Client: What is the target?

Consultant: A rhodanese-related sulfurtransferase from Dokdonia, possibly just one domain of it.

Client: These are my sequences. Where is the site?

Target: MRILLSICFLVAIVACKEKSTTPRVEVISVQEMREVLKEESVQLIDVRTRNEYASNHIKNAKNIVYQGDDWEAQIATLDKKKPVYVYCQKGGRSAKCASLLEAAGFEKVYDLKGGISQWIAQGYQVEE

Starting antibody Fv: VH: EVQLQQSGTVLARPGASVKMSCEASGYTGKIYFFHWVKQRPGQGLEWIGAIETGDGDTSYIQKFKGKAKLTAVTSTTSVYMELSSLTNEDSAVYYCTLVTSGTPFGYWGQGTLVTVSA VL: EIVLTQSPVTLSVTPGDSVSLSCRASRDVNSLLHWFQQTSHESPRLLIKYADELVSGIPSRFSGSGSGTDFTLSINSVETEDFGMYFCQQSSDEHFTFGGGTKLEIK

Co-folded model of the target and the binder:
């Protein structure tokens, strides 16, 4: 009885020490994204349709279509140990993609709040 | 070369409505938003609202909700603002301006003068 | 709604003077603060975007600084064409607002 209680406390302590304090998926503002893109090259993906991407997109974004036939093959081209930044039109599709990327083993995923619509609303530059 | 051409001076009576236009030309990129700004004689600038060209989605400052109505023509680069229930306080110059890639509010129309008098 | 307070209301100077115009926001607007010039009977002209970014084609005597709630437009060696009104504007909130303006006039 007493030995089993001691083992339970040790297991609980070990479990607490193993939990992450930093979430793998984080929502960021367009202002935060703009500052990041000014300082460094990042893995940036646009999960909108091909026609949406062709109409406009954030500079250096790679188009990996949400629910596209080649989703698995396309995300395999990314480095899972580096942060990935994901956006769609207004945030709905990219939130789903962020969960898929986390499940696929990406260590850090940033999801753009308000998508490219909010980016454009601030007058930030896009490729057309 | 980029020009925002606004419709001409309007003389109106109290209680009437006026509809004015703004047409963009000479811009080779996409125009994402038109914004509207009021300026009474000798006064500062007052933001009215904006319209997104793609879906016609609108936003207004509280003072202009029910006063101003923004609409867009999907086949052109033209937008309209209608002001209703005019009073002397609506006498002003009304400007349109754009949000484009890389530049917020970089292009302005010449203004539309609205004069409301009995 | 975010209130922008500009000071001074009027600034009288001689060409060649250097000046600073203040804009204070009632809440943090980060760097989403823009500066406009309006000379007599003309439409506003964008000078500075995002607090400190000089717009293409604007003379380098204009500069902007600040973030959060306190912002400054500086004009180094005022020229005769610079006299007129100056407005700040914030785009941080869904409802944009302008400051009341500063009149730059010849002494």
């Amino acid at each position: 009885m007493r030995i089993l209680l001691s083992i339970c406390f040790l297991v609980a302590i070990v479990a607490c020490k193993e939990k992450s304090t930093t979430p793998r998926v984080e929502v960021i503002s367009v202002q935060e994204m703009r500052e990041v893109l000014k300082e460094e090259s990042v893995q940036l993906i646009d999960v909108r349709t091909r026609n949406e991407y062709a109409s406009n997109h954030i500079k250096n974004a790679k188009n990996i279509v949400y629910q596209g036939d080649d989703w698995e093959a396309q995300i395999a081209t990314l480095d899972k140990k580096k942060p990935v930044y994901v956006y769609c039109q207004k945030g709905g599709r990219s939130a789903k993609c962020a969960s898929l990327l986390e499940a696929a083993g990406f260590e850090k995923v940033y999801d753009l709040k308000g998508g490219i619509s909010q980016w454009i609303a601030q007058g930030y530059q896009v490729e057309e | 070369e980029v020009q925002l051409q606004q419709s001409g001076t309007v003389l109106a009576r109290p209680g009437a409505s006026v509809k004015m236009s703004c047409e963009a030309s000479g811009y080779t990129g996409k125009i994402y938003f038109f914004h509207w700004v009021k300026q009474r004689p000798g006064q500062g600038l007052e933001w009215i609202g904006a319209i997104e060209t793609g879906d016609g989605d609108t936003s207004y400052i509280q003072k202009f909700k029910g006063k101003a109505k923004l609409t867009a023509v999907t086949s052109t680069t033209s937008v309209y603002m209608e002001l209703s229930s005019l009073t002397n306080e609506d006498s002003a110059v009304y400007y349109c301006t754009l949000v484009t890639s890389g530049t917020p509010f970089g292009y302005w129309g010449q203004g539309t003068l609205v004069t409301v008098s009995a | 709604e975010i209130v922008l307070t500009q000071s001074p209301v009027t600034l009288s100077v001689t060409p060649g003077d250097s000046v600073s115009l203040s804009c204070r926001a009632s809440r943090d607007v980060n760097s989403l603060l823009h500066w406009f010039q309006q000379t007599s009977h003309e439409s506003p002209r964008l000078l500075i975007k995002y607090a400190d970014e000089l717009v293409s084609g604007i003379p380098s005597r204009f500069s902007g600084s600040g973030s959060g709630t306190d912002f400054t437009l500086s004009i180094n060696s005022v020229e005769t064409e610079d006299f007129g009104m100056y407005f700040c504007q914030q785009s941080s909130d869904e409802h944009f607002t302008f400051g009341g303006g500063t009149k730059l006039e010849i002494k």

Consultant: It spans the target's helical stretches around Gln31 to Lys38 and Ser117 to Gln122, the following loop through Glu128, and Asn56 and Lys90. Numbering is sequential along each chain; HC and LC mark the antibody's heavy and light chains, and unmarked residues are the target's. Every structure and outcome here is computed, with no assay behind it.

Client: How does LC L32M + LC E53D change affinity?

Consultant: It probably lowers it sharply. In the parent sequence, LC Leu32 rests against Gln31 and Gln122, and LC Glu53 forms a salt bridge with Arg34. Aspartate has less reach, but this design has no reliable pose to show what happens.

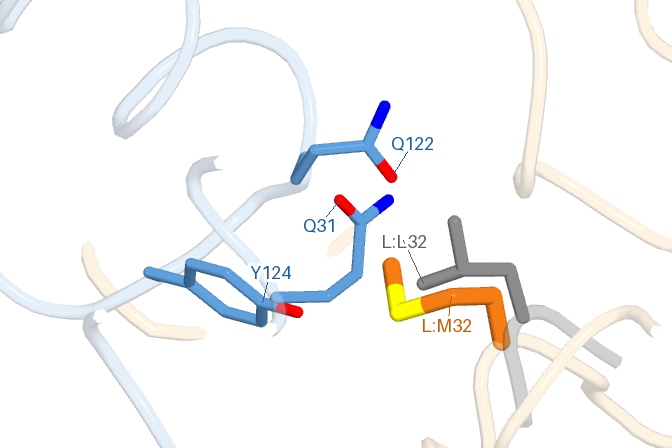
LC L32M near Gln31, Gln122 and Tyr124, with the old side chain gray, the new one orange and target residues blue. Throughout, dashed lines are the polar contacts of just the one model drawn; the description keeps to bonds found in a majority of the models.

Client: Does HC P104D + LC L32I gain or lose affinity?

Consultant: It is predicted to lose a great deal. HC Pro104 grazes Gln122 and Gly123, and replacing its ring may loosen CDR-H3. The pose is uncertain, and either mutation could be responsible.

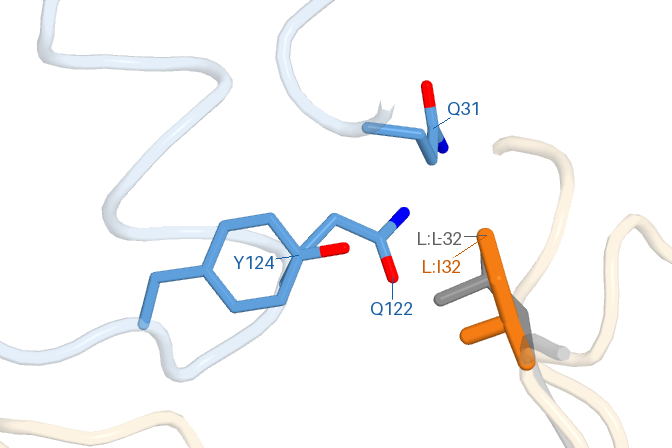
LC L32I overlaid on the parent pose, near Gln31, Gln122 and Tyr124.

Client: Describe the change from HC G29P + HC P104Y + LC L32F.

Consultant: Predicted affinity falls steeply. Proline restricts CDR-H1 where glycine skims Glu128, and the aromatic rings add bulk near Gln122. Crowding is plausible, though no dependable pose emerges.

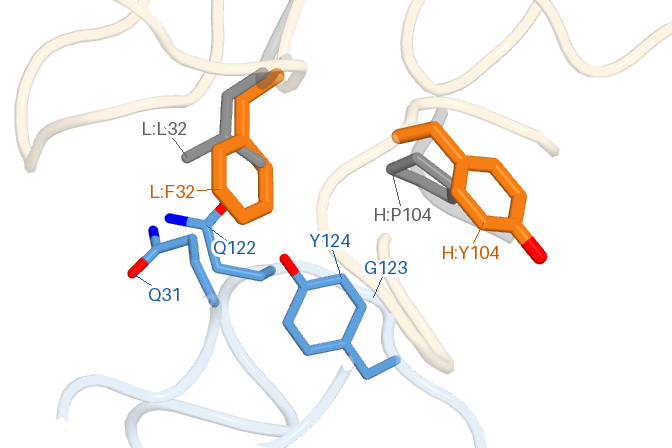
LC L32F + HC P104Y overlaid on the parent pose, near Gln31, Gln122, Gly123 and Tyr124.

Client: What is the expected outcome of LC S31D + LC S92A?

Consultant: Probably improved binding, so this becomes the parent sequence. Neither serine holds a lasting contact, nor does LC Ala92, and LC Asp31 sits near the similarly charged Glu35. The contacts don't explain the gain.

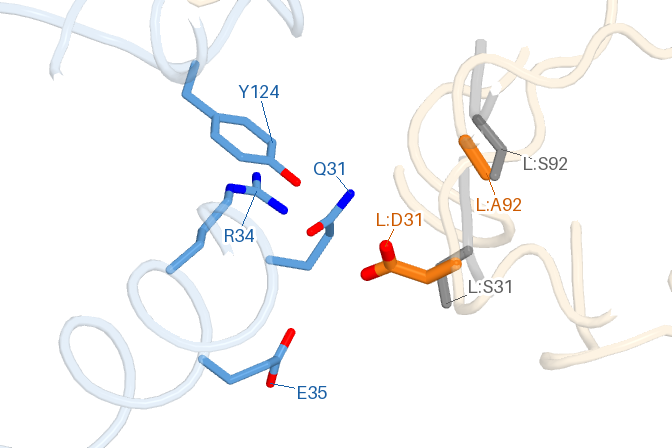
LC S31D + LC S92A near Gln31, Arg34, Glu35 and Tyr124.

Client: How does HC I31Q + HC F105A affect affinity?

Consultant: It probably drops greatly, and the pose is unresolved. Neither original residue steadily touches the target, so these hydrophobic side chains may instead support the antibody's loops.

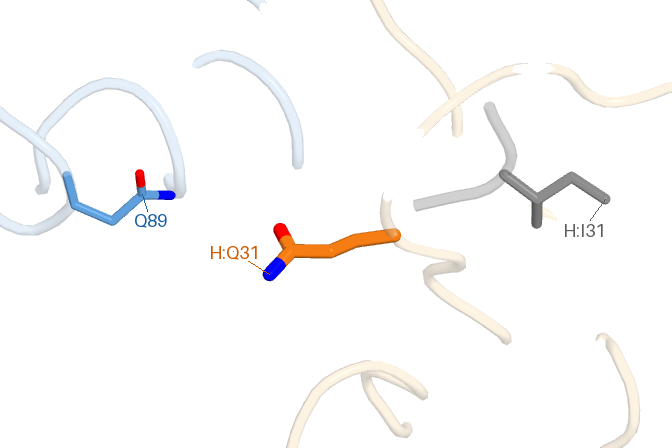
HC I31Q overlaid on the parent pose, near Gln89.

Client: Does HC E52S + LC E53Y gain or lose?

Consultant: It loses predicted affinity. HC Glu52's salt bridge to Lys90 disappears, and LC Tyr53 trades glutamate's bridges to Arg34 and Lys38 for a hydrogen bond to Lys38. HC Tyr32 also releases Asn56. Neutral side chains seem to suit these basic patches less well.

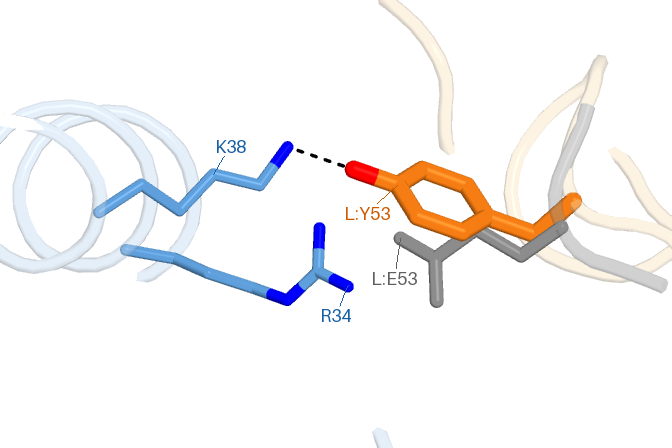
LC E53Y beside Arg34 and Lys38.

Client: Describe the effect of HC G29S + HC T103S + LC L32V.

Consultant: Predicted affinity falls sharply, with no trustworthy pose. HC Thr103 hydrogen-bonds to Gly123, backbone to backbone. Serine could do that too, so loop shape or valine's shorter reach toward Gln31 and Gln122 may matter.

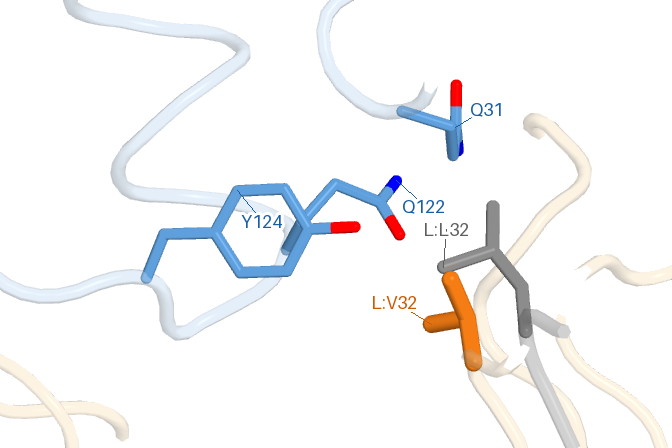
LC L32V near Gln31, Gln122 and Tyr124.

Client: What do you expect from HC Y32L + HC P104N?

Consultant: Probably much weaker binding. HC Tyr32 hydrogen-bonds to Asn56 and Glu128 while lying against Ile120 and Val126; leucine's side chain cannot make those bonds. The proline against Gly123 also goes, and the complex cannot be placed reliably.

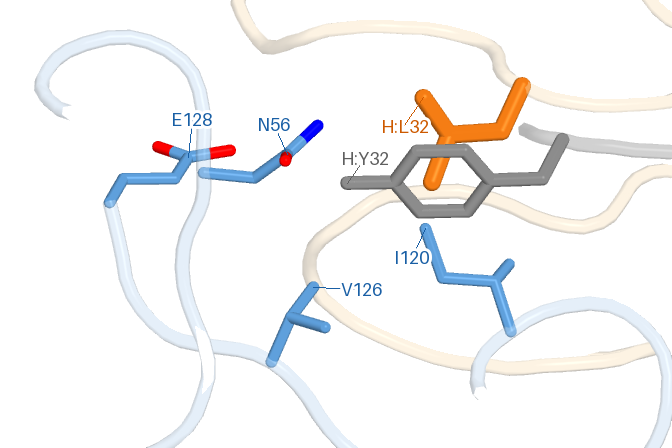
HC Y32L among Asn56, Ile120, Val126 and Glu128.

Client: How does LC N30K + LC L32T + LC S91A change affinity?

Consultant: It probably raises it, and all three carry into the new parent sequence. LC Lys30 lies against Gln31, which asparagine only brushed. LC Thr32 touches the target more lightly than leucine, and LC Ala91 keeps the backbone bond to Gln122 while losing the side-chain one. LC Asp31 gains a salt bridge to Arg34. Perhaps smaller side chains let the loop settle, but no mutation can be credited alone.

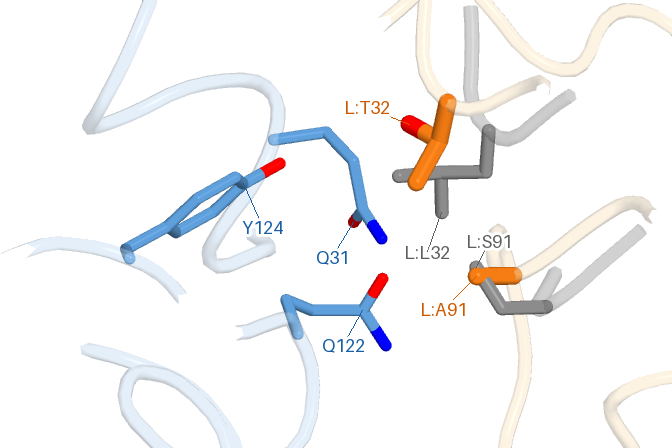
LC L32T + LC S91A near Gln31, Gln122 and Tyr124.

Client: Does HC I31Q + LC V55A gain or lose?

Consultant: It is predicted to lose. HC Gln31 adds a hydrogen bond to Ser117, but neighboring HC Tyr32 lets go of Asn56, Ile120 and Glu128, apparently a poor trade. LC position 55 makes no stable contact either way.

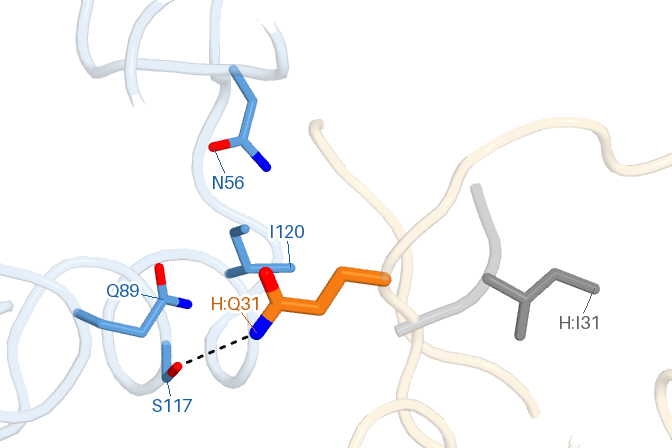
HC I31Q near Asn56, Gln89, Ser117 and Ile120, with the parent laid onto the new pose.

Client: Describe the change from HC D55N + LC T32H.

Consultant: Predicted affinity falls. LC His32 nestles against Gln31 and Tyr124 and hydrogen-bonds to both, but neutral HC Asn55 gives up the Lys90 salt bridge. Contacts from HC Glu52 to Ser117 and LC Lys30 to Gln31 also go. The losses seem to outweigh the additions.

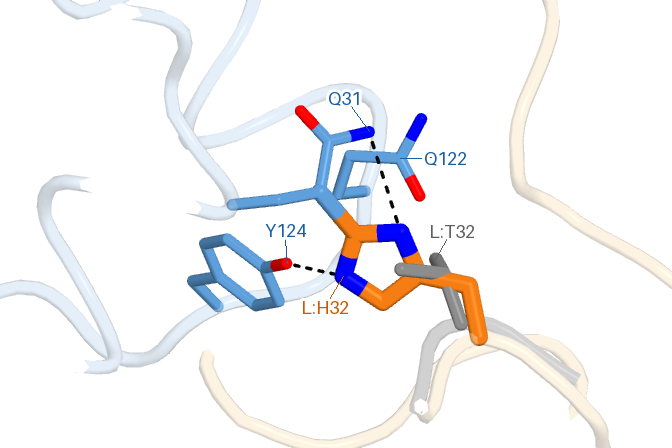
LC T32H near Gln31, Gln122 and Tyr124.

Client: What is expected of HC G29S + HC I31Q?

Consultant: Probably diminished binding. HC Ser29 stays off the target, and HC Gln31 only skims Gln89, Ser117 and Ile120. HC Tyr32 again loses Asn56, Ile120 and Glu128, suggesting that HC Ile31 helps position it.

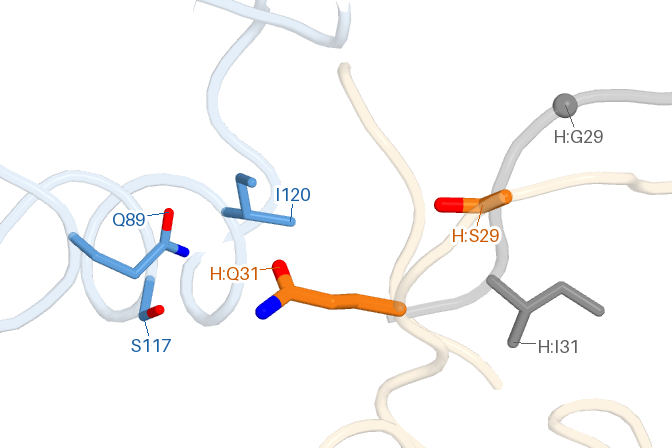
HC I31Q + HC G29S near Gln89, Ser117 and Ile120, with the parent laid onto the new pose.

Client: What does LC T32I + LC A92S do to affinity?

Consultant: It probably lowers it. LC Ile32 leans on Gln31 in place of threonine's light contacts with Gln31, Gln122 and Tyr124, while LC Ser92 keeps alanine's backbone bond to Gln31. These contacts offer no clear explanation.

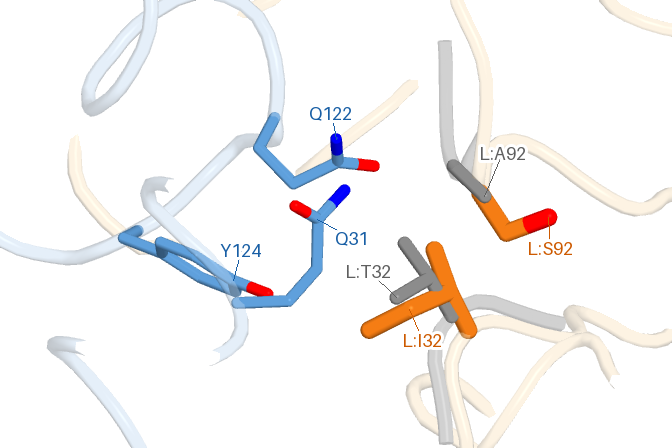
LC T32I + LC A92S near Gln31, Gln122 and Tyr124.

Client: Does HC G29S + HC I31Q + HC E52D gain or lose?

Consultant: It loses predicted affinity. HC Asp52 keeps the charge but appears too short for glutamate's bonds to Lys90 and Ser117. HC Tyr32's hydrogen bonds vanish again.

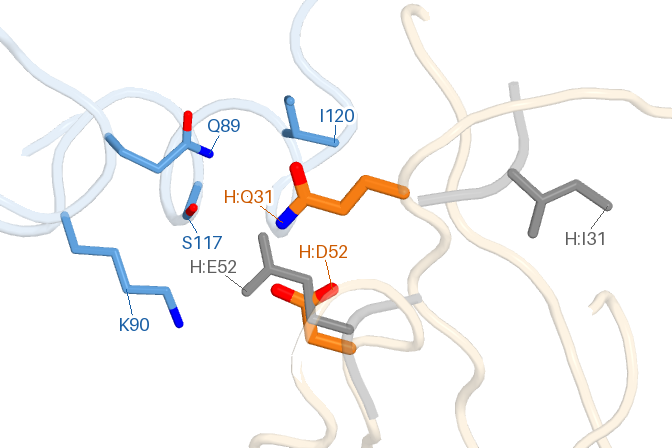
HC E52D + HC I31Q near Gln89, Lys90, Ser117 and Ile120.

Client: Describe the effect of HC I31Q + HC E52D + LC F96A.

Consultant: Predicted affinity falls a long way. Similar HC losses recur, and LC Phe96's light contact with Ala121 and Gln122 disappears. Its ring may brace the surrounding loops, though this design also differs from the previous one at HC position 29.

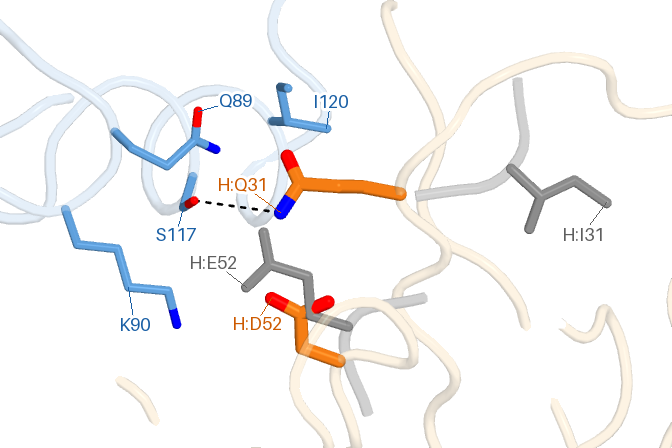
HC E52D + HC I31Q beside Gln89, Lys90, Ser117 and Ile120.

Client: What is the expected outcome of HC V99E + HC G102L + LC F96N?

Consultant: Probably greatly diminished binding, without a credible pose. Glutamate brings charge where HC Val99 meets nonpolar Ala121, leucine may crowd HC Gly102's backbone bond to Gly123, and the LC Phe96 ring is gone. Any could contribute.

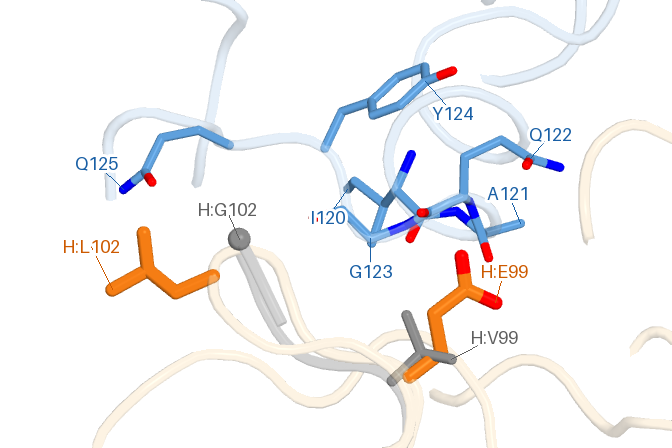
HC V99E + HC G102L overlaid on the parent pose, beside Ile120 through Gln125.

Client: How does HC Y32M + HC E52L + LC E94H change affinity?

Consultant: It probably lowers it. HC Met32 and HC Leu52 cannot form their predecessors' polar bonds, and both leave the target. HC Ile31 replaces HC Phe33 against Ile120, while LC His94 merely brushes Gln118.

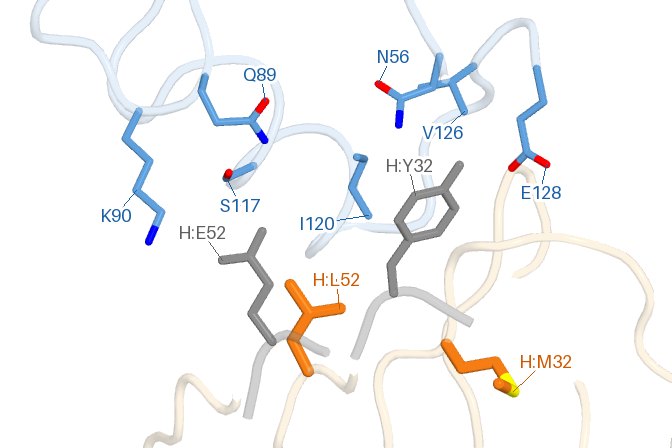
HC Y32M + HC E52L near Asn56, Gln89, Lys90, Ser117, Ile120, Val126 and Glu128.

Client: Which design is best overall?

Consultant: The one carrying LC N30K + LC S31D + LC L32T + LC S91A + LC S92A. It is predicted to bind better than the start, with moderate confidence in its interface.

Final sequence: VH: EVQLQQSGTVLARPGASVKMSCEASGYTGKIYFFHWVKQRPGQGLEWIGAIETGDGDTSYIQKFKGKAKLTAVTSTTSVYMELSSLTNEDSAVYYCTLVTSGTPFGYWGQGTLVTVSA VL: EIVLTQSPVTLSVTPGDSVSLSCRASRDVKDTLHWFQQTSHESPRLLIKYADELVSGIPSRFSGSGSGTDFTLSINSVETEDFGMYFCQQAADEHFTFGGGTKLEIK

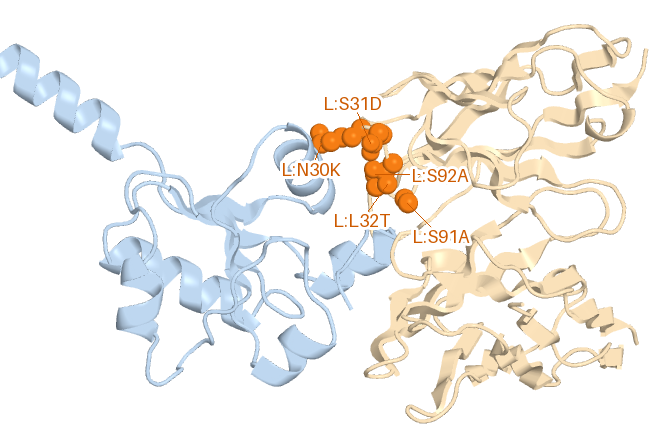
The final complex, with the target pale blue, the antibody pale orange and side chains changed from the start as orange spheres.

Client: So what does this target want?

Consultant: The predictions favor acids facing its basic patches: HC Glu52, Asp55 and Asp57 at Lys90, and LC Asp31 and Glu53 at the Arg34 and Lys38 patch. They favor aromatics that also hydrogen-bond, with HC Tyr32 at Asn56 and Glu128, and LC Tyr50 against Arg34 and Tyr124, bonding to the Gln122 and Gly123 backbone. HC Phe33 and Val99 supply nonpolar cover around Ile120 and Ala121.

They also favor keeping HC Ser101 through Pro104 as they are along the Gly123 to Val126 loop, with small residues at LC positions 32, 91 and 92 and LC Lys30 against Gln31. They disfavor neutralizing or shortening the acids, glutamine at HC position 31, and removing the HC Tyr32, HC Phe105 or LC Phe96 rings. Because every design combines mutations, each single-position preference remains an inference.